Designing a minibinder against L-rhamnose mutarotase

A tryptophan on a loop marked the binding site on L-rhamnose mutarotase from Bacteroidota. The site also took in hydrophobic side chains on the target's strands and a series of positive charges on its helices. The binder was a helical protein of 77 residues. All structures and binding changes described here were computational predictions, not observations.

Target sequence: MKRILQFTIICLTAVISNACQRETVQFDEYVFAIQLVNDPIKIQEYIAHHKTVWPEVEAGFRKAGYTSIRLYRFENYVTMVIKVPRGTDIRKIATNEALNTEKIKAWNKLMATYQQGLPGAGTWVAMDKLYEFQNPK

Starting binder sequence: QKTKEEQEEDNEILDKFIDMMEDMKEDLEKDMGPGAAEEALEEIVSKSQLWAILVPMNGGRYSTFAELKAARAARQQ

A model of the two together, with the target as the first chain:
């Protein structure tokens, strides 16, 4: 499935057939950035942990209602792209009890050992959407 | 700006976040004792994805987890 654009792109149904409807699933998108501790060994460990995320963590994401979570990296910079169903309050997803399990707490504690804030911030930072091109097809 | 109902919903979400972090603090206290656990929790919270999600939505009113907890205590008086 494709990103839902932040401009509240109305699900424009060029053709309300089955094929056209499947293209119009709407999402809200959130983007965050952080730094990793700038240590080559820790960076490789961080990458390795994300090759096989603990099944209990992914189960928590599914139960909480995330549509997708993606991480991208350049050197020690990481961006996280989160999609949720359009109109969902992401704060209610993020505070869902399914994300408050012992395994997920342990995962979060582990991830914190690899992360540091961006200069001037001590945490993940929400990024503003600067631009969007959408082909209206 | 925000209605009373919107403020109450925000506070409910922040209270859930506080509860989740206090559960984590209990685990930390087993390893390092109460004072050190509080300091460690502030660092973990500041690096959490959940904190990052909440900060823009509360307009930056709270810079630390301790401030967030104090705000809840004030509301409950």

At the start, binder helix 1 ran along the target's charged helices, the end of helix 2 met the loop carrying the tryptophan, W124, and helix 3 lay against target F32, M80 and I90. Each change was made to the working design, meaning the best one so far.

The first design changed A to S at position 52 in helix 3, where the alanine rested against target F32 and W124. With serine there, predicted affinity held steady, and the starting binder was retained. The serine touched the same residues, so a small hydroxyl appeared tolerable in this setting.

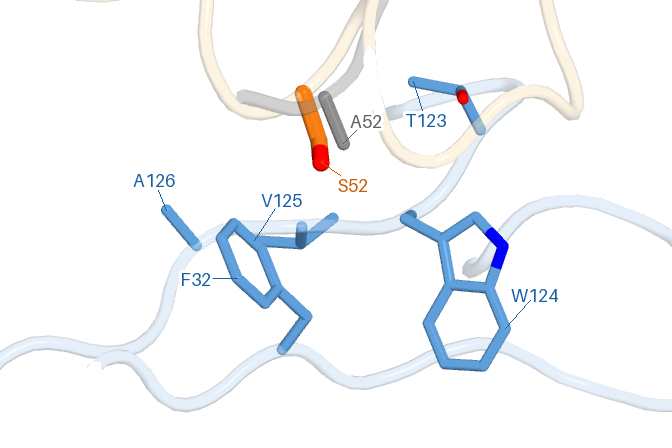
A to S at position 52 near target F32 and W124, with the old side chain gray, the new one orange and target residues blue. These views use one predicted model apiece and draw its polar contacts as dashes; the discussion ignores those that don't recur across predictions.

The next design combined M to F at position 24 in helix 1 with L to I at position 54 in helix 3. The old residues lay against target K105 and R91, respectively. Modelled binding got better, and the pair entered the working design. Both new residues kept the same partners, while binder D23 exchanged a hydrogen bond to target N100 for a salt bridge with K105. The new shapes may have fitted the long stems of lysine and arginine better, but neither change could be credited alone.

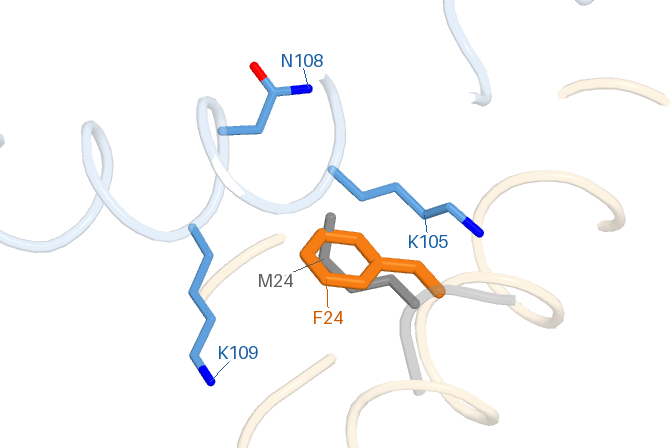
M to F at position 24, with target K105, N108 and K109.

In helix 1, M to H at position 20 replaced a side chain that touched target T95 and N100. This binder matched the working design in predicted binding and was set aside. Histidine kept both contacts and added a hydrogen bond to target E97, which perhaps offered little over the bonds those groups could make with water.

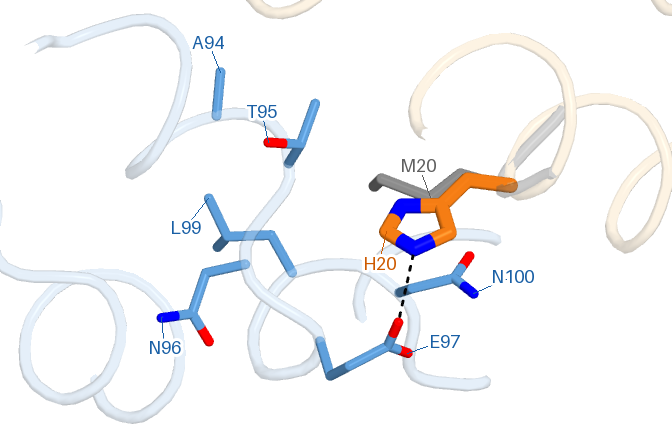
M to H at position 20, with target T95, E97 and N100.

The change of E to V at position 9 removed a helix 1 glutamate that formed a salt bridge with target K92 but also sat near the negative D89. Binding was expected to be on par with the working design, which kept its glutamate. Valine only grazed target R91. Losing an attraction and a repulsion together may have left the balance unchanged.

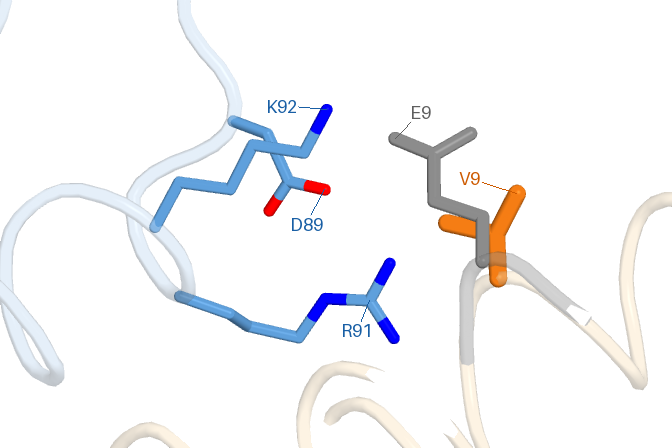
E to V at position 9, with target D89, R91 and K92.

At the end of helix 2, K to G at position 47 replaced a residue whose backbone was hydrogen bonded to target Q115. Computed binding was weaker, and the lysine stayed. Glycine lost that bond and made only glancing contacts, including with target Q115 and W124. Its flexibility probably loosened the helix end, illustrating how a backbone bond can depend on the side chain.

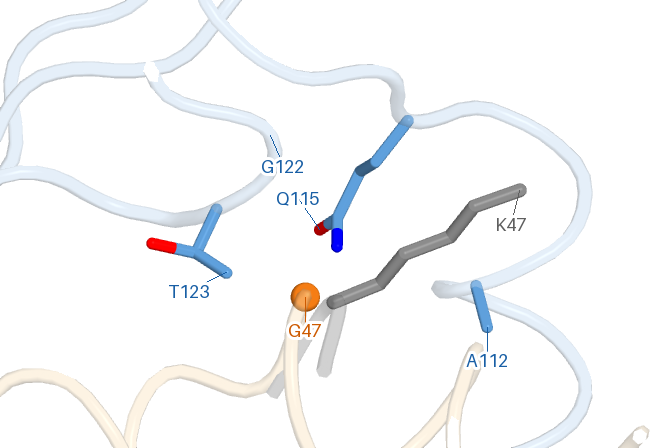
K to G at position 47, with target A112, Q115 and T123.

Another design changed D to K at position 23, where the helix 1 aspartate paired with target K105. With this change, predicted affinity fell, so it was dropped. The salt bridge was gone, and the lysine merely brushed target E97, N100 and K105. The likely cost was putting a positive charge where a negative one had complemented the target.

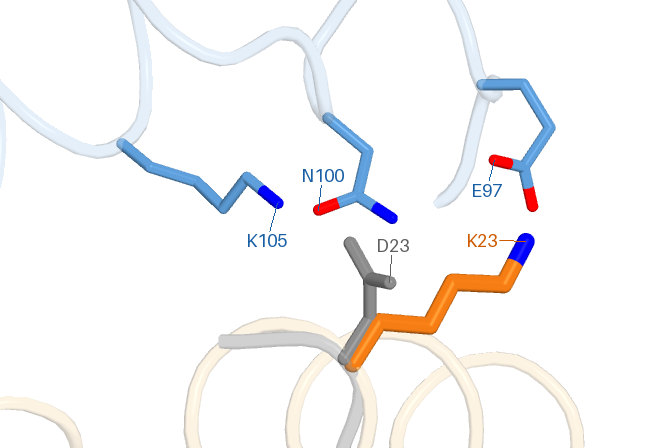
D to K at position 23, with target E97, N100 and K105.

In helix 3, I to V at position 54 shortened a side chain that leaned on target R91. Modelled binding stayed where it was, and isoleucine was retained. Valine scarcely reached target R91, A94 and T95, which suggested that close packing at this position contributed little.

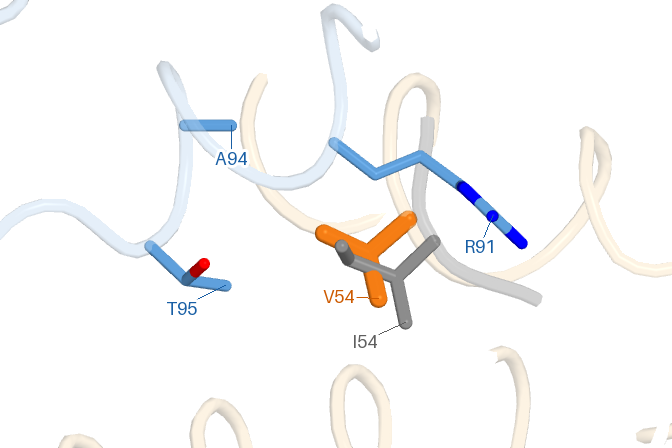
I to V at position 54, with target R91, A94 and T95.

The change of A to S at position 52 was then repeated in the binder carrying F24 and I54, where the alanine still touched target F32 and W124. This version was predicted to underperform the working design and was discarded. Serine again kept both partners, so the contacts did not explain the different outcome. A hydroxyl against aromatic rings may have been marginal, tolerated in one setting and costly in another.

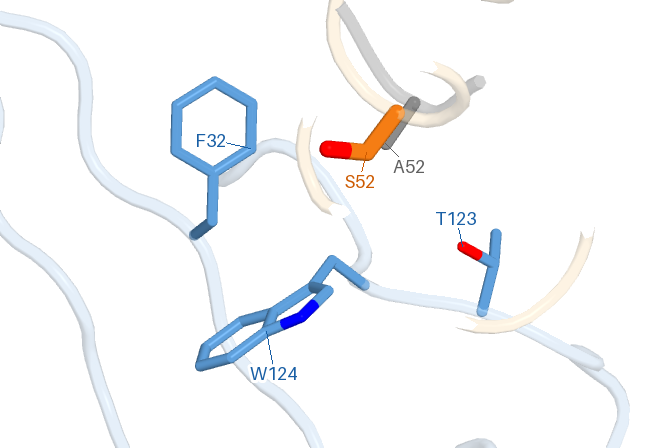
A to S at position 52, with target F32, T123 and W124.

In helix 1, L to D at position 28 replaced a leucine lying against target K109. Binding was expected to be weaker than the working design's, and leucine remained. The aspartate formed a salt bridge with K109, but the one between binder D23 and target K105 disappeared. An exposed ion pair apparently could not repay the loss of both that bridge and the leucine's nonpolar contact.

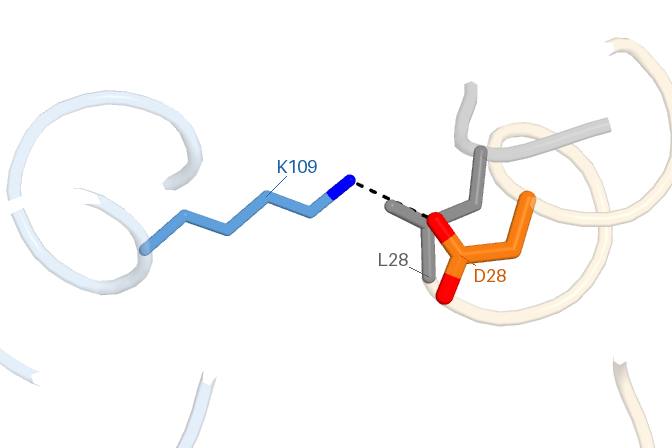
L to D at position 28, with target K109.

The next design changed I to W at position 53 in helix 3, where isoleucine contacted target F32, I90, R91 and A94. Computed binding was stronger, and the tryptophan was carried forward. Its rings reached target Y30, F32, Y66, I82, I90 and I93, probably filling a hydrophobic pocket that isoleucine had only partly occupied. Other contacts shifted too: binder E9 gained a salt bridge with target R91, while binder I54 lost its contact with that arginine.

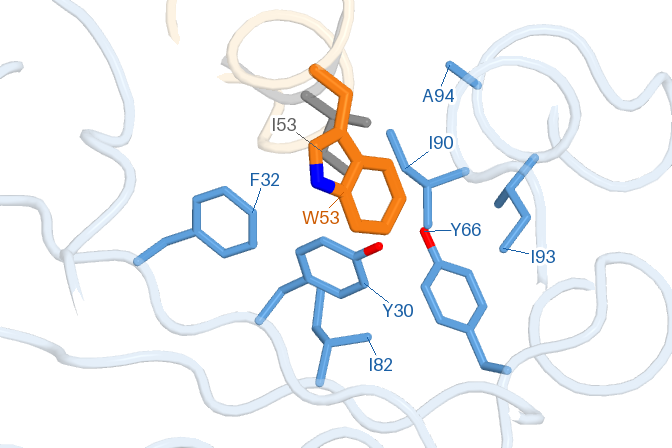
I to W at position 53, with target Y30, F32, Y66, I82, I90 and I93.

The change of K to N at position 47 replaced a lysine that now lay along target A112, Q115 and Q116, with backbone hydrogen bonds to Q115 and W124. With asparagine, predicted affinity fell, and the change was not kept. Both backbone bonds survived, but of the packing contacts only A112 remained. Taken with the glycine result, this suggested that the length of the lysine mattered in its own right.

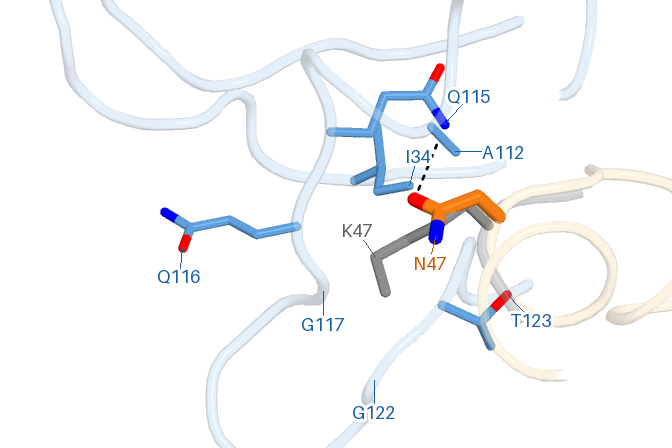
K to N at position 47, with target A112, Q115 and Q116.

At the start of helix 3, Q to P at position 49 replaced a glutamine touching target F32, M80, I82 and W124. Modelled binding improved, and proline joined the working design. It touched only M80, so its contacts did not account for the gain. Proline often suits the first turn of a helix, and it may have steadied the backbone while removing a polar amide from hydrophobic surroundings.

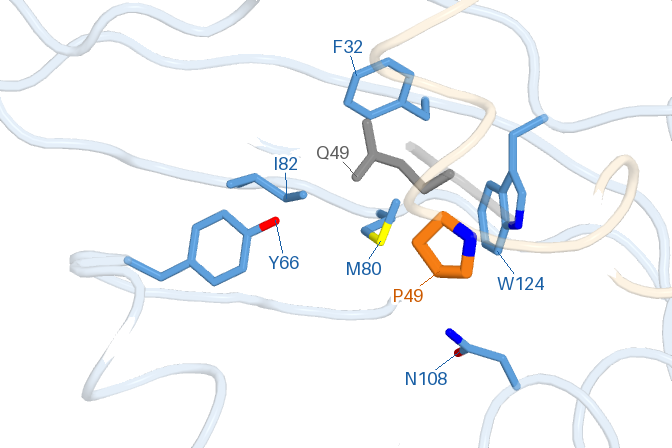
Q to P at position 49, with target F32, M80, I82 and W124.

Beside it, L to E at position 50 replaced a leucine resting on target A94 and L99. This binder fell far short of the working design in predicted binding and was set aside. The glutamate kept A94, lost L99 and formed a hydrogen bond to target Y66. In that arrangement, the bond may have been poor compensation for partly burying a charge and giving up packing.

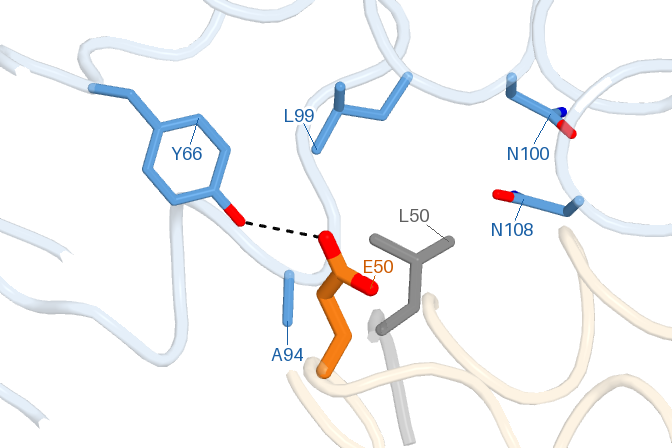
L to E at position 50, with target Y66, A94 and L99.

Farther along helix 3, P to L at position 56 replaced a residue that only skimmed target A126. Binding was expected to be stronger than the working design's, and leucine was adopted. It settled against target Y30, F32 and I90, extending the hydrophobic contact around binder W53. Removing a proline from beyond the first turn may also have favored the helix.

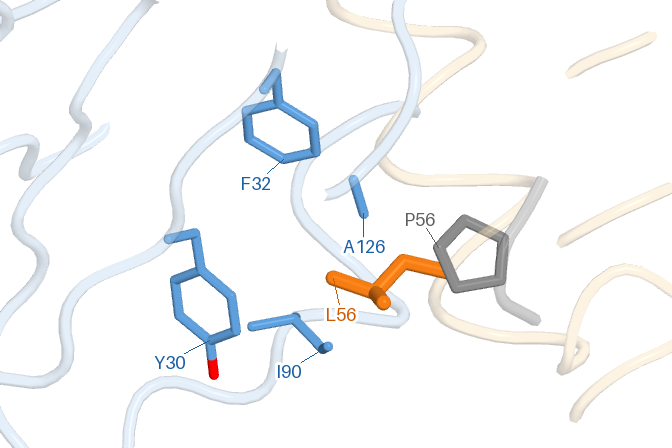
P to L at position 56, with target Y30, F32, I90 and A126.

In helix 1, M to N at position 21 replaced a methionine in only faint contact with target N100. Computed binding was weaker, so methionine stayed. Asparagine made no lasting contact with the target, and binder F17 lost touch with target T95. The methionine may have supported the binder's own packing, a role poorly suited to a short polar residue.

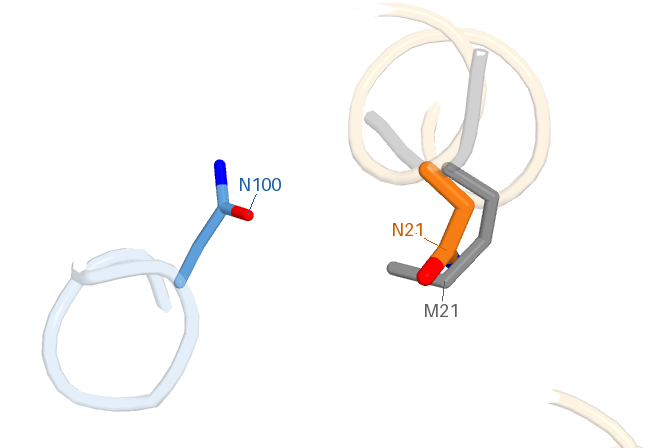
M to N at position 21, with target N100.

A turn earlier, F to L at position 17 replaced a ring lying on target A94 and T95. With leucine, predicted affinity fell steeply, and phenylalanine was retained. Leucine kept both partners, but contacts elsewhere shifted, and binder F24, P49 and L50 parted from target K109, W124 and L99, respectively. The local contacts did not explain so large a loss, though the ring may have helped hold the binder's helices in position.

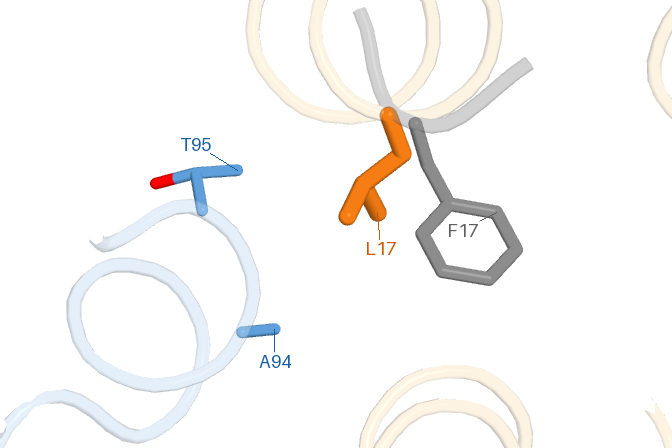
F to L at position 17, with target A94 and T95.

The change of L to E at position 50 was then repeated in the binder carrying L56, where L50 still rested on target A94 and L99. Here modelled binding got better, and glutamate entered the working design. It kept both contacts and hydrogen bonded to target N108 instead of Y66, while binder K16 gained a hydrogen bond to the backbone of target T95. The two glutamate designs differed only at position 56. Leucine there may have seated helix 3 so that the glutamate could find a polar partner without sacrificing packing, although so sharp a reversal called for caution.

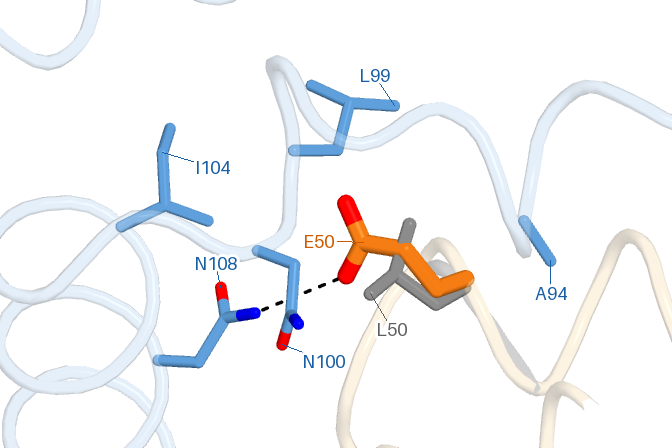
L to E at position 50, with target A94, L99 and N108.

This was the best design overall, carrying F24, P49, E50, W53, I54 and L56. It was predicted to bind far better than the starting binder, and its interface was modelled with confidence.

Final binder sequence: QKTKEEQEEDNEILDKFIDMMEDFKEDLEKDMGPGAAEEALEEIVSKSPEWAWIVLMNGGRYSTFAELKAARAARQQ

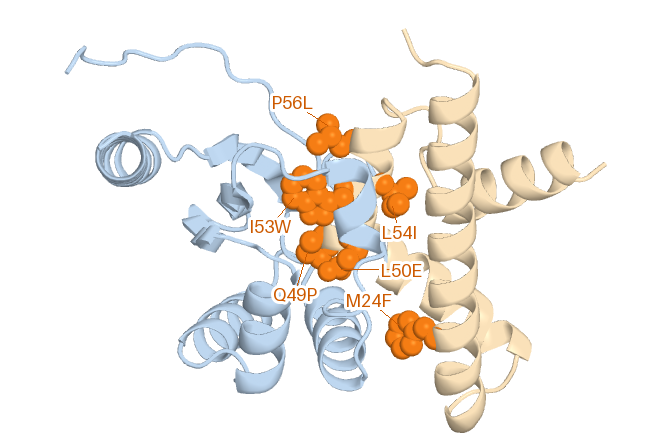
The final complex, with the target pale blue, the binder pale orange and the side chains that differ from the start as orange spheres.

The predictions favored a binder that covered the target's hydrophobic patch with helix 3. That meant a large aromatic at position 53, reaching target Y30, F32, Y66, I82, I90 and I93, with leucine at 56, a small nonpolar residue at 52 and proline at 49. Glutamate at 50 was favored only alongside L56, where it kept target L99 and reached N108. Position 54 accepted isoleucine or valine.

Around this center, the predictions favored a long lysine at binder position 47 against the target's Q115 and W124 loop, phenylalanine at 17, and nonpolar side chains at 21 and 28, with acidic residues facing target R91 and K105. They disfavored shortening position 47, trading the ring at 17 for leucine, placing a positive charge at 23, and giving up nonpolar packing for the sake of a new salt bridge or hydrogen bond.